# Side-chain swaps in a minibinder against a SnoaL-like domain

The site on this bacterial SnoaL-like domain-containing protein poses a problem of mixed chemistry. Its strands offer backbone groups for hydrogen bonding and a spread of nonpolar side chains, with acidic and basic residues close by. A binder has to cover the nonpolar surface while leaving each neighbouring charge either a partner or access to water.

Target sequence: MRRKIIEQFVEAINQQNVPQLIEMMAEDFQFIDTYGKSENKEAMKSGWPGYFEWFPDYQIEIEEYLANESCAVLIGRASGSYLGQAEKQWALPAAWKVVAADQQIKIWQVFCDSKKQLDSMK

Starting minibinder, 70 residues: SGKAVIMTKEELEELKIMLEGATELNKGHAEAVNNKGEDSKEAKKLYRDLTEILAELDAMFDYIEERNNQ

The predicted pose of the binder on its target:
């Protein structure tokens, strides 16, 4: 069931479980950031650990799950602290477009206003 | 985890258009900040446009959720 696979992927993100994330990504996996830049599975083998180094407490809270036969749109919140420092904490609403098939994630696309997160890094 | 909401094909197409618009505004705003500064007229306009489309997206999410709860 696609929702269960997507929820497992979110749980792996929230645990910073990079091995599980890599296992769940399809061979044709695409990460698409809020600027529309795409990274493939090979790139994301470094991308996930790098992101969790910057935001070791990164968390996603999913508030709504919208879906049809082709994809899901997740609505919620994301938060983290740059280098784990409390004074550099950020939180923002976010959305994700997710395509899952064959027990794997094929597309993970992020939509957010990332200004607050970027400002925390200054 | 949140409550599941089933989208119609038409709702998904409209949502995709709005999300793509938000993506382009995010990209344009970031470029304007880098080229002309955060306080420039161009960067401020693009950020207003982005916040407007995000508000429209929020209203659309509320509409879809309310329909599903009927």
């Amino acid at each position: 069931m696609r929702r269960k696979i997507i929820e497992q992927f979110v749980e792996a993100i929230n645990q910073q479980n990079v091995p599980q994330l890599i296992e769940m990504m399809a061979e044709d996996f695409q990460f698409i950031d809020t600027y529309g830049k795409s990274e493939n599975k090979e790139a994301m083998k470094s991308g996930w650990p790098g992101y969790f180094e910057w935001f070791p407490d990164y968390q996603i809270e999913i508030e709504e799950y919208l879906a049809n036969e082709s994809c899901a749109v997740l609505i919620g919140r994301a938060s983290g602290s740059y280098l784990g420092q409390a004074e550099k904490q950020w939180a923002l609403p976010a959305a994700w477009k997710v395509v899952a098939a064959d027990q794997q994630i094929k597309i993970w696309q992020v939509f957010c206003d990332s200004k607050k997160q970027l400002d925390s890094m200054k | 985890s949140g409550k599941a909401v089933i989208m119609t094909k038409e709702e998904l197409e409209e949502l995709k258009i709005m999300l793509e618009g938000a993506t382009e505004l995010n990209k344009g705003h970031a470029e304007a900040v880098n080229n002309k500064g955060e306080d420039s007229k161009e960067a401020k306009k693009l950020y207003r446009d982005l916040t407007e489309i995000l508000a429209e997206l929020d209203a659309m999410f509320d509409y879809i959720e309310e329909r599903n709860n009927q």

All structures and binding effects described here are computed predictions, and none has been measured.

The binder meets the target with an N-terminal loop and two helices. The loop pairs with the backbone of target Tyr65 and Ala67. Helix 1 runs from target Cys71 past Val73 and Phe111 to Tyr35, while helix 2 reaches target Asp113, Ile75 and Leu66. Each variant carries one swap and is compared with the reference, the best design so far, which at first is the starting sequence.

## Variant 1: V5M

Per the model, V5M probably lowers affinity for the target. Val5, in the binder's N-terminal loop, makes backbone hydrogen bonds with target Tyr65 and Ala67 and rests against target Leu66. With methionine there, the binder cannot be placed reliably, so the new contacts are unknown. Beta-branched valine favors an extended backbone, and a longer, more flexible side chain may support this strand-like pairing less well. Val5 stays.

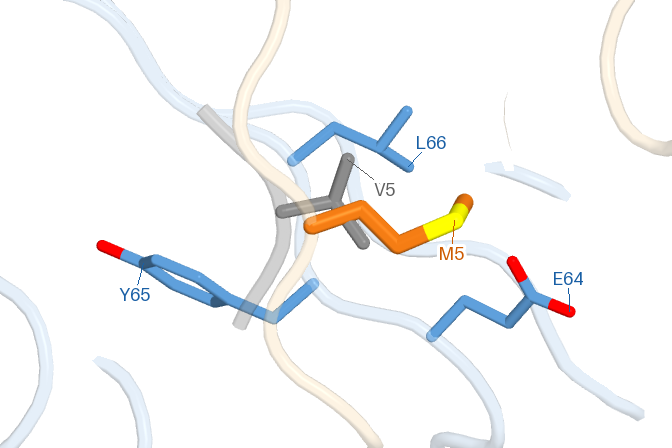
The V5M swap, with the old side chain in gray, the new one in orange, and target Glu64, Tyr65 and Leu66 in blue. These views use one predicted model apiece and draw its polar contacts as dashes; the text counts only contacts that most of the models share.

## Variant 2: F61D

The prediction classifies F61D as affinity-neutral. Phe61, on binder helix 2, lies against target Ile75. Aspartate keeps that contact and also meets target Glu64, bringing like charges together. Trading a ring for an acid here looks costly, but elsewhere binder Leu19 gains contact with target Val73, and binder Leu50 with target Asp113, which may compensate. The reference keeps Phe61.

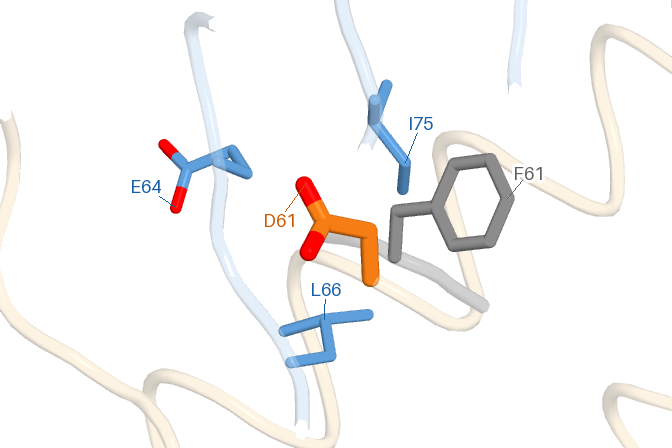
The F61D swap beside target Glu64, Leu66 and Ile75.

## Variant 3: K3F

Here K3F lowers predicted binding. Lys3, in the binder's N-terminal loop, only grazes target Arg3, Glu64 and Tyr65, and the phenylalanine variant yields no dependable bound structure. The lysine has no substantial interaction to lose, so the contacts do not explain the result. The swap is dropped.

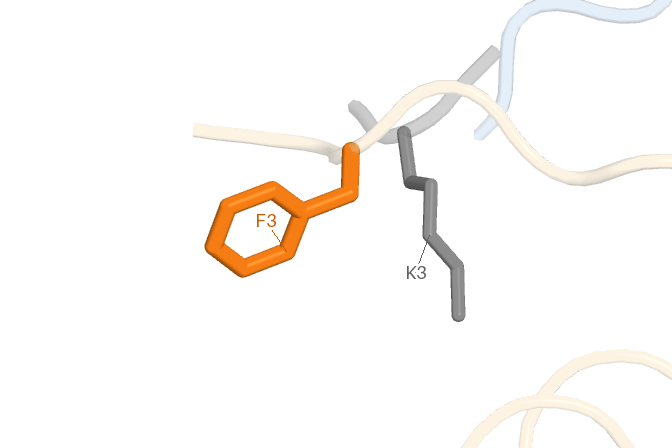
The K3F swap, with no target residue near enough to be drawn.

## Variant 4: L12Q

Per the model, L12Q probably weakens affinity for the target. Leu12, on binder helix 1, sits against target Asn68 and Cys71. With glutamine, the arrangement of the complex becomes uncertain. An amide gives up favorable contacts with water when it is buried, and it may find nothing here to repay that cost, while also losing the shape of leucine. Leu12 is retained.

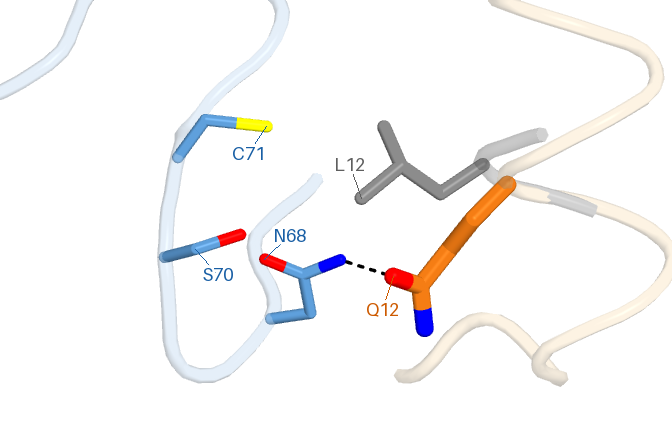
The L12Q swap near target Asn68, Ser70 and Cys71.

## Variant 5: E38K

The computed classification for E38K is affinity-reducing. Glu38, in the loop between the binder's helices, lies along target Lys115 and forms a salt bridge with it. The lysine variant has no trustworthy placement to inspect. Reversing the charge removes an attraction and could set one positive group against another, which is a likely reason for the loss. Glu38 stays.

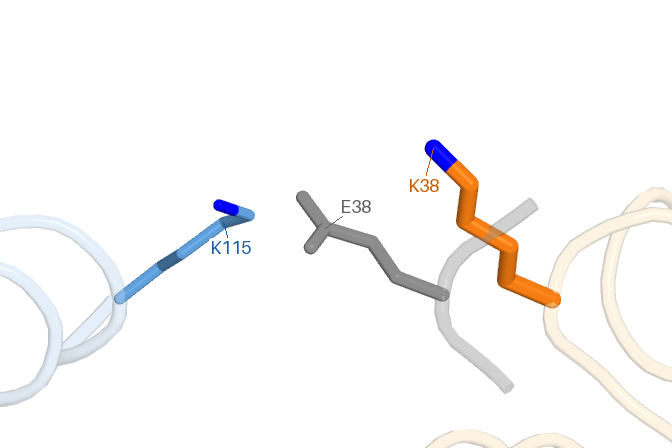
The E38K swap beside target Lys115.

## Variant 6: L15F

Here L15F is expected to lower binding. Leu15, on binder helix 1, contacts Val73 on a target strand, whereas the phenylalanine variant does not settle into a clear binding geometry. Both side chains are nonpolar, so shape is the more plausible cause: a broad, rigid ring may not fit where leucine does. The reference is unchanged.

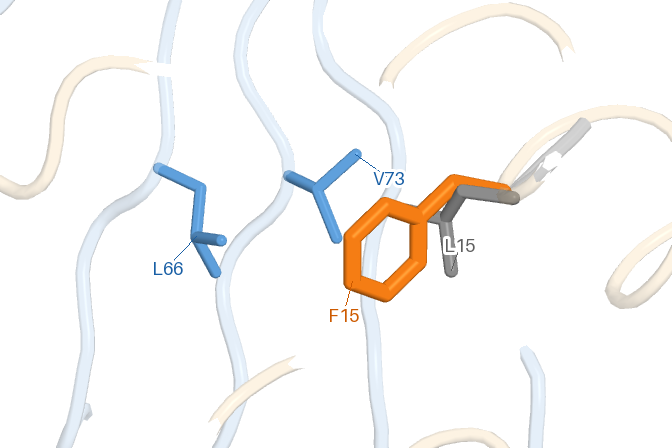
The L15F swap with target Leu66 and Val73.

## Variant 7: L15Y

Per the model, L15Y probably reduces affinity for the target. The contact between binder Leu15 and target Val73 is again at stake, and again the resulting complex is too uncertain to read. Tyrosine adds a hydroxyl that needs water or a hydrogen-bond partner. Since phenylalanine also fares worse than leucine, the bulk of the ring is the simpler explanation for both. Leu15 is kept.

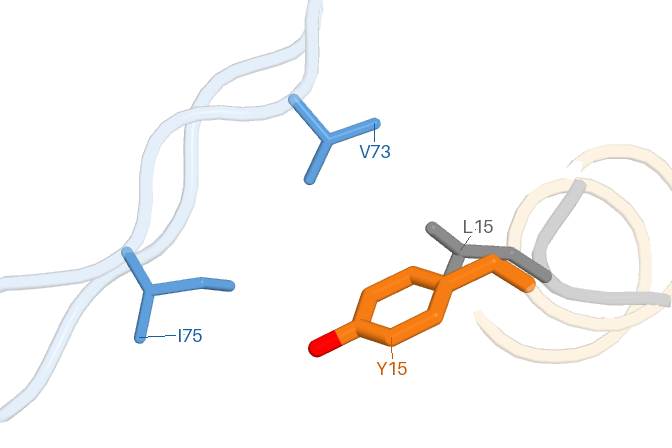
The L15Y swap with target Val73 and Ile75.

## Variant 8: L12V

The prediction places L12V in the affinity-reducing class. Binder Leu12 reaches target Asn68 and Cys71, but no reliable structure shows what valine does. Valine is shorter, and its branch next to the backbone is less favorable in a helix. Together with L12Q, this suggests that the position needs both the reach and the nonpolar character of leucine. The swap is not carried forward.

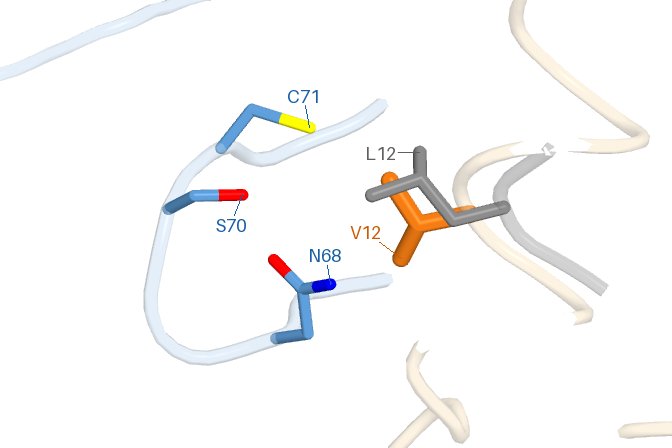
The L12V swap near target Asn68, Ser70 and Cys71.

## Variant 9: A22V

Here A22V raises predicted binding. Ala22, on binder helix 1, has no consistent contact with the target, while valine just reaches target Phe111 and Cys112. Its extra methyl groups may begin to fill a gap at the interface.

Other contacts shift too. Binder Asn26 trades its hydrogen bond to target Thr34 for one to the backbone of target Ser114, binder Leu50 meets target Asp113, and binder Lys16 is no longer close to the like charge of target Lys97. Because the valine's own contact is light, some of the benefit may come from these adjustments. The A22V variant becomes the reference.

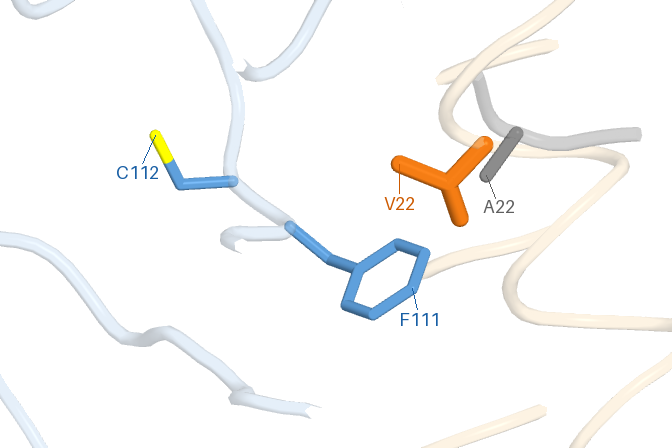
The A22V swap beside target Phe111 and Cys112.

## Variant 10: L19F

Per the model, L19F probably boosts affinity for the target by a large margin. Leu19, on binder helix 1, lies against target Val73 and Phe111, and phenylalanine keeps the same partners. The gain plausibly comes from covering them better, since a flat ring offers more nonpolar surface and can interact with the target's own aromatic ring.

Nearby, binder Met7 gains contact with target Asn68 and Val73, while binder Leu15 leaves Val73. Binder Thr23 loses target Tyr35, binder Asn26 loses its bond to target Ser114, and binder Lys16 returns to the vicinity of target Lys97. Despite these apparent costs, the variant becomes the reference, now carrying A22V and L19F.

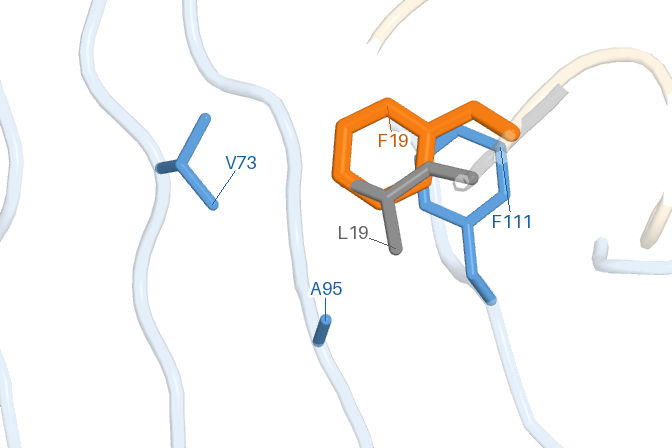
The L19F swap among target Val73, Ala95 and Phe111.

## Variant 11: M7S

The computed classification for M7S is strongly affinity-reducing. Met7, in the binder's N-terminal loop, nestles against target Leu66, Ala67, Asn68 and Val73, and its backbone hydrogen-bonds to that of Ala67. The serine variant gives no credible docked arrangement. Serine could in principle make the same backbone bond, but it is too short and polar to replace the packing, which probably helps hold the loop against the target strand. Met7 stays.

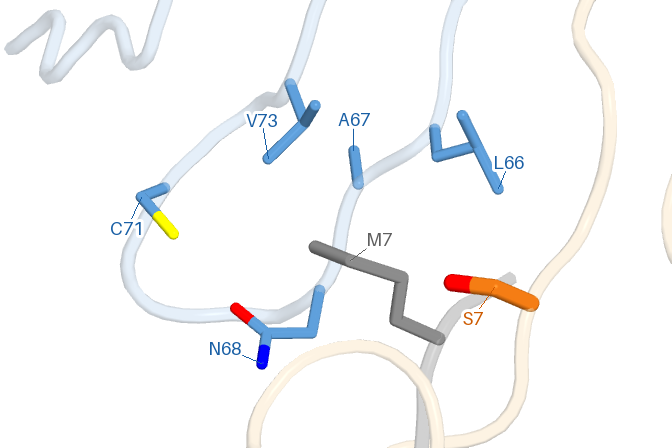
The M7S swap with target Leu66, Ala67, Asn68, Cys71 and Val73.

## Variant 12: S1A

Here S1A keeps modelled binding about steady. Ser1, at the tip of the binder's N-terminal loop, brushes target Arg3, whereas alanine rests on target Ile62. Chain ends tend to be mobile, so a small nonpolar contact there may be worth little. The reference keeps Ser1.

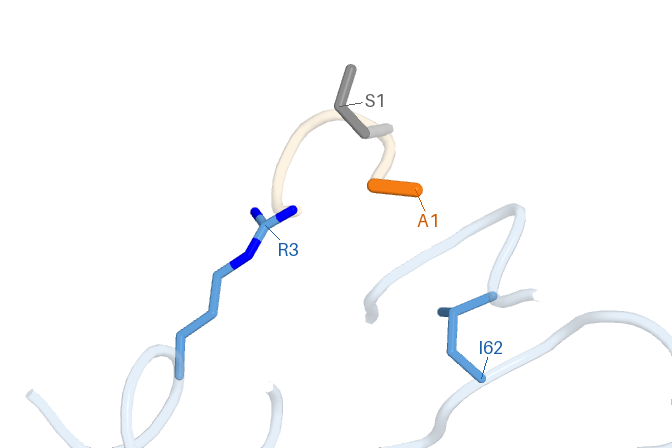
The S1A swap near target Arg3 and Ile62.

## Variant 13: Y47Q

Per the model, Y47Q probably lowers affinity for the target. Tyr47, on binder helix 2, hydrogen-bonds to target Asp113 and lies against both Asp113 and Lys115 of the target. Glutamine preserves the hydrogen bond but loses the packing, which suggests that the ring contributes in its own right.

Binder Glu38 also comes near the like charge of target Asp119, and binder Phe61 loses target Val73. New contacts of binder Phe19 with target Ala95 and binder Thr23 with target Tyr35 apparently do not make up the difference. Tyr47 is retained.

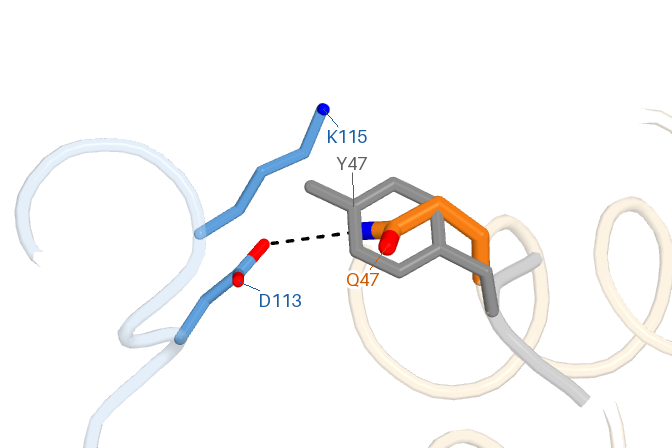
The Y47Q swap beside target Asp113 and Lys115.

## Variant 14: K3M

The prediction classifies K3M as affinity-neutral. Binder Lys3 skims target Arg3, Glu64 and Tyr65, and methionine makes similarly faint contact with Arg3 and Tyr65. The positive charge therefore seems dispensable at this loop position. A flexible chain may be easier to accommodate than the ring in K3F, although that swap is made on an earlier reference. Lys3 stays.

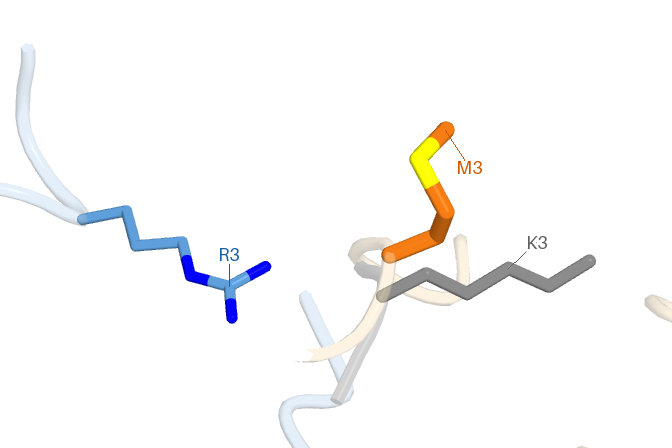
The K3M swap near target Arg3.

## Variant 15: F19W

Here F19W lowers computed binding. Binder Phe19 covers target Val73 and Phe111, and tryptophan keeps both while extending to target Lys97. Around it, binder Val22 loses its contact with target Phe111, binder Ala30 with target Tyr35, and binder Phe61 with target Val73. Binder Lys27 picks up target Tyr35, and binder Glu38 approaches the like charge of target Asp119.

The larger indole may overfill the space and ease neighbouring side chains off the target. The reference keeps Phe19.

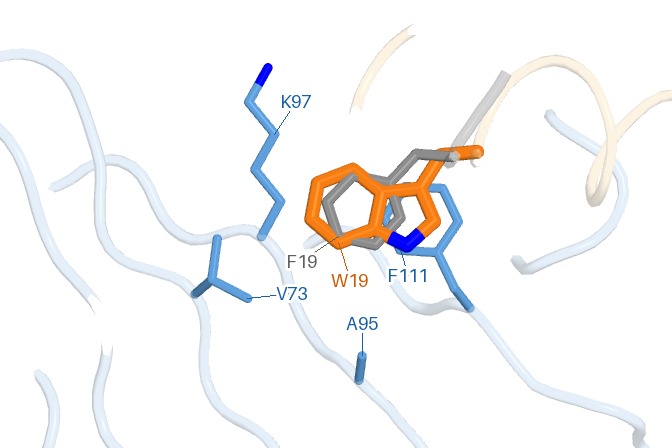
The F19W swap among target Val73, Ala95, Lys97 and Phe111.

## Variant 16: E65I

Per the model, E65I probably boosts affinity for the target. Glu65, on binder helix 2, presses against target Glu64, placing negative charges side by side. Isoleucine keeps that contact without the charge and also reaches target Leu66. Elsewhere, binder Thr23 regains target Tyr35.

Relief of repulsion and added nonpolar packing are both plausible causes, and this swap cannot separate them. E65I joins A22V and L19F in the reference.

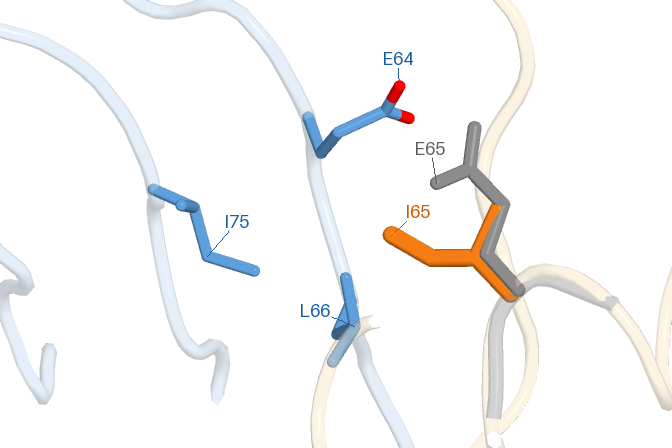
The E65I swap beside target Glu64, Leu66 and Ile75.

## Variant 17: F19V

The computed classification for F19V is affinity-reducing. Binder Phe19 spans target Val73 and Phe111, but valine reaches only Phe111, and binder Leu50 also loses target Asp113. Valine probably leaves the space underfilled. With leucine and tryptophan also predicted to bind less well than phenylalanine, the position appears to select for a particular size and shape. Phe19 is kept.

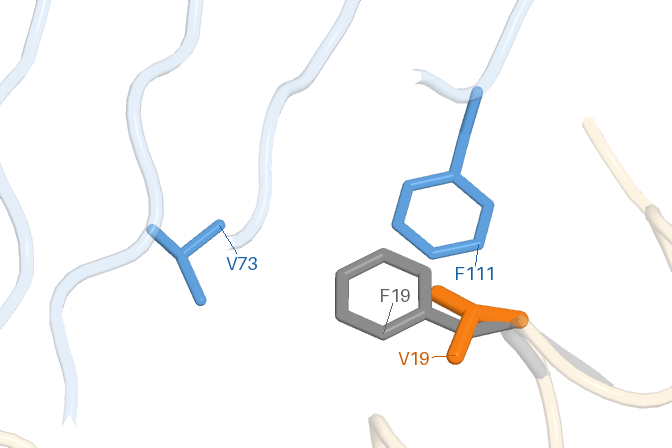
The F19V swap with target Val73 and Phe111.

## Variant 18: V22I

Here V22I is predicted to leave binding about the same. In the current reference, binder Val22 sits against target Phe111. Isoleucine makes only glancing contact with target Thr34 and Phe111, while binder Phe61 gains target Leu66. The extra carbon seems to find no further space worth filling. Val22 stays.

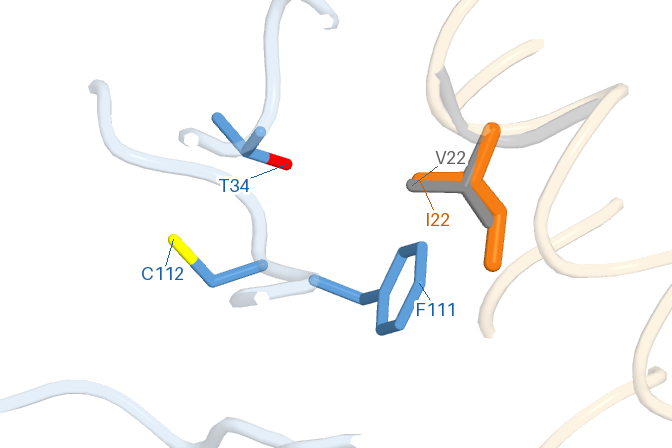
The V22I swap near target Thr34, Phe111 and Cys112.

## Variant 19: K3L

Per the model, K3L probably does not alter affinity for the target. Binder Lys3 has marginal contact with target Arg3 and Tyr65, and leucine has marginal contact with Arg3 alone. As with methionine, added nonpolar surface presumably earns little when it has almost nothing to lie against. The reference is unchanged.

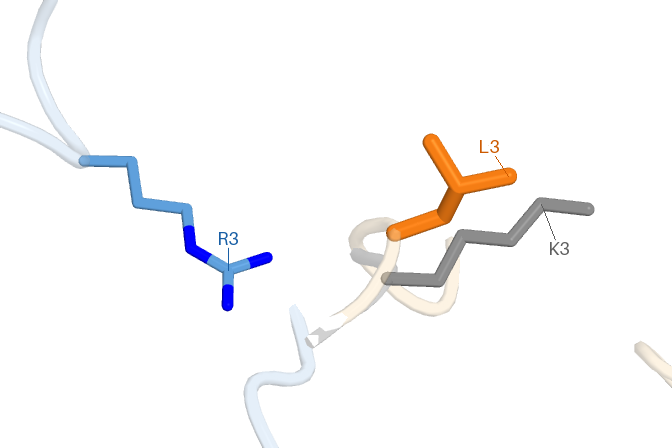
The K3L swap near target Arg3.

## The design with L19F, A22V and E65I

The best design of the series carries L19F, A22V and E65I. Its predicted binding is far better than that of the starting sequence, and its interface is modelled with confidence.

Final sequence: SGKAVIMTKEELEELKIMFEGVTELNKGHAEAVNNKGEDSKEAKKLYRDLTEILAELDAMFDYIIERNNQ

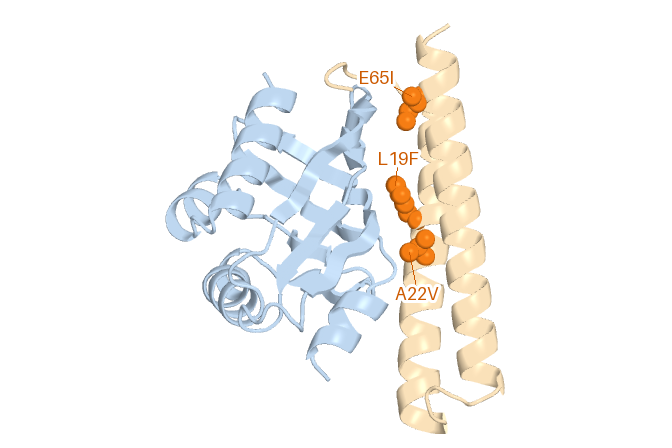
The whole final complex, with the target in pale blue, the binder in pale orange, and the side chains changed by L19F, A22V and E65I as orange spheres.

## What this target wants from a binder

The predictions favor closely fitted nonpolar side chains over target Val73 and Phe111. Phenylalanine is the best residue tried at binder position 19, ahead of smaller leucine and valine and larger tryptophan. At binder position 22, valine improves on alanine, and isoleucine does about as well. Earlier in helix 1, leucine is preferred to glutamine or valine at position 12, and to phenylalanine or tyrosine at position 15.

Along the target strand from Glu64 to Asn68, the predictions favor a backbone-paired loop with valine at binder position 5 and a long nonpolar side chain, methionine, at position 7. Beside target Glu64 and Leu66, binder position 65 does better with isoleucine than with glutamate. At the charged end of the site, they favor an acid at binder position 38, which forms salt bridges with target Lys115 and Lys122 in the final design, and tyrosine at binder position 47, which gives target Asp113 both a hydrogen bond and a ring to rest against.

Some binder positions appear more tolerant. Position 1 accepts alanine, position 3 accepts methionine or leucine, and position 61 accepts aspartate, at least in the starting design. The changes the predictions disfavor are a small polar residue at position 7, a positive charge at 38, loss of the ring at 47, aromatic bulk at 3 or 15 (both tried only in the starting design), and a side chain that underfills or overfills position 19.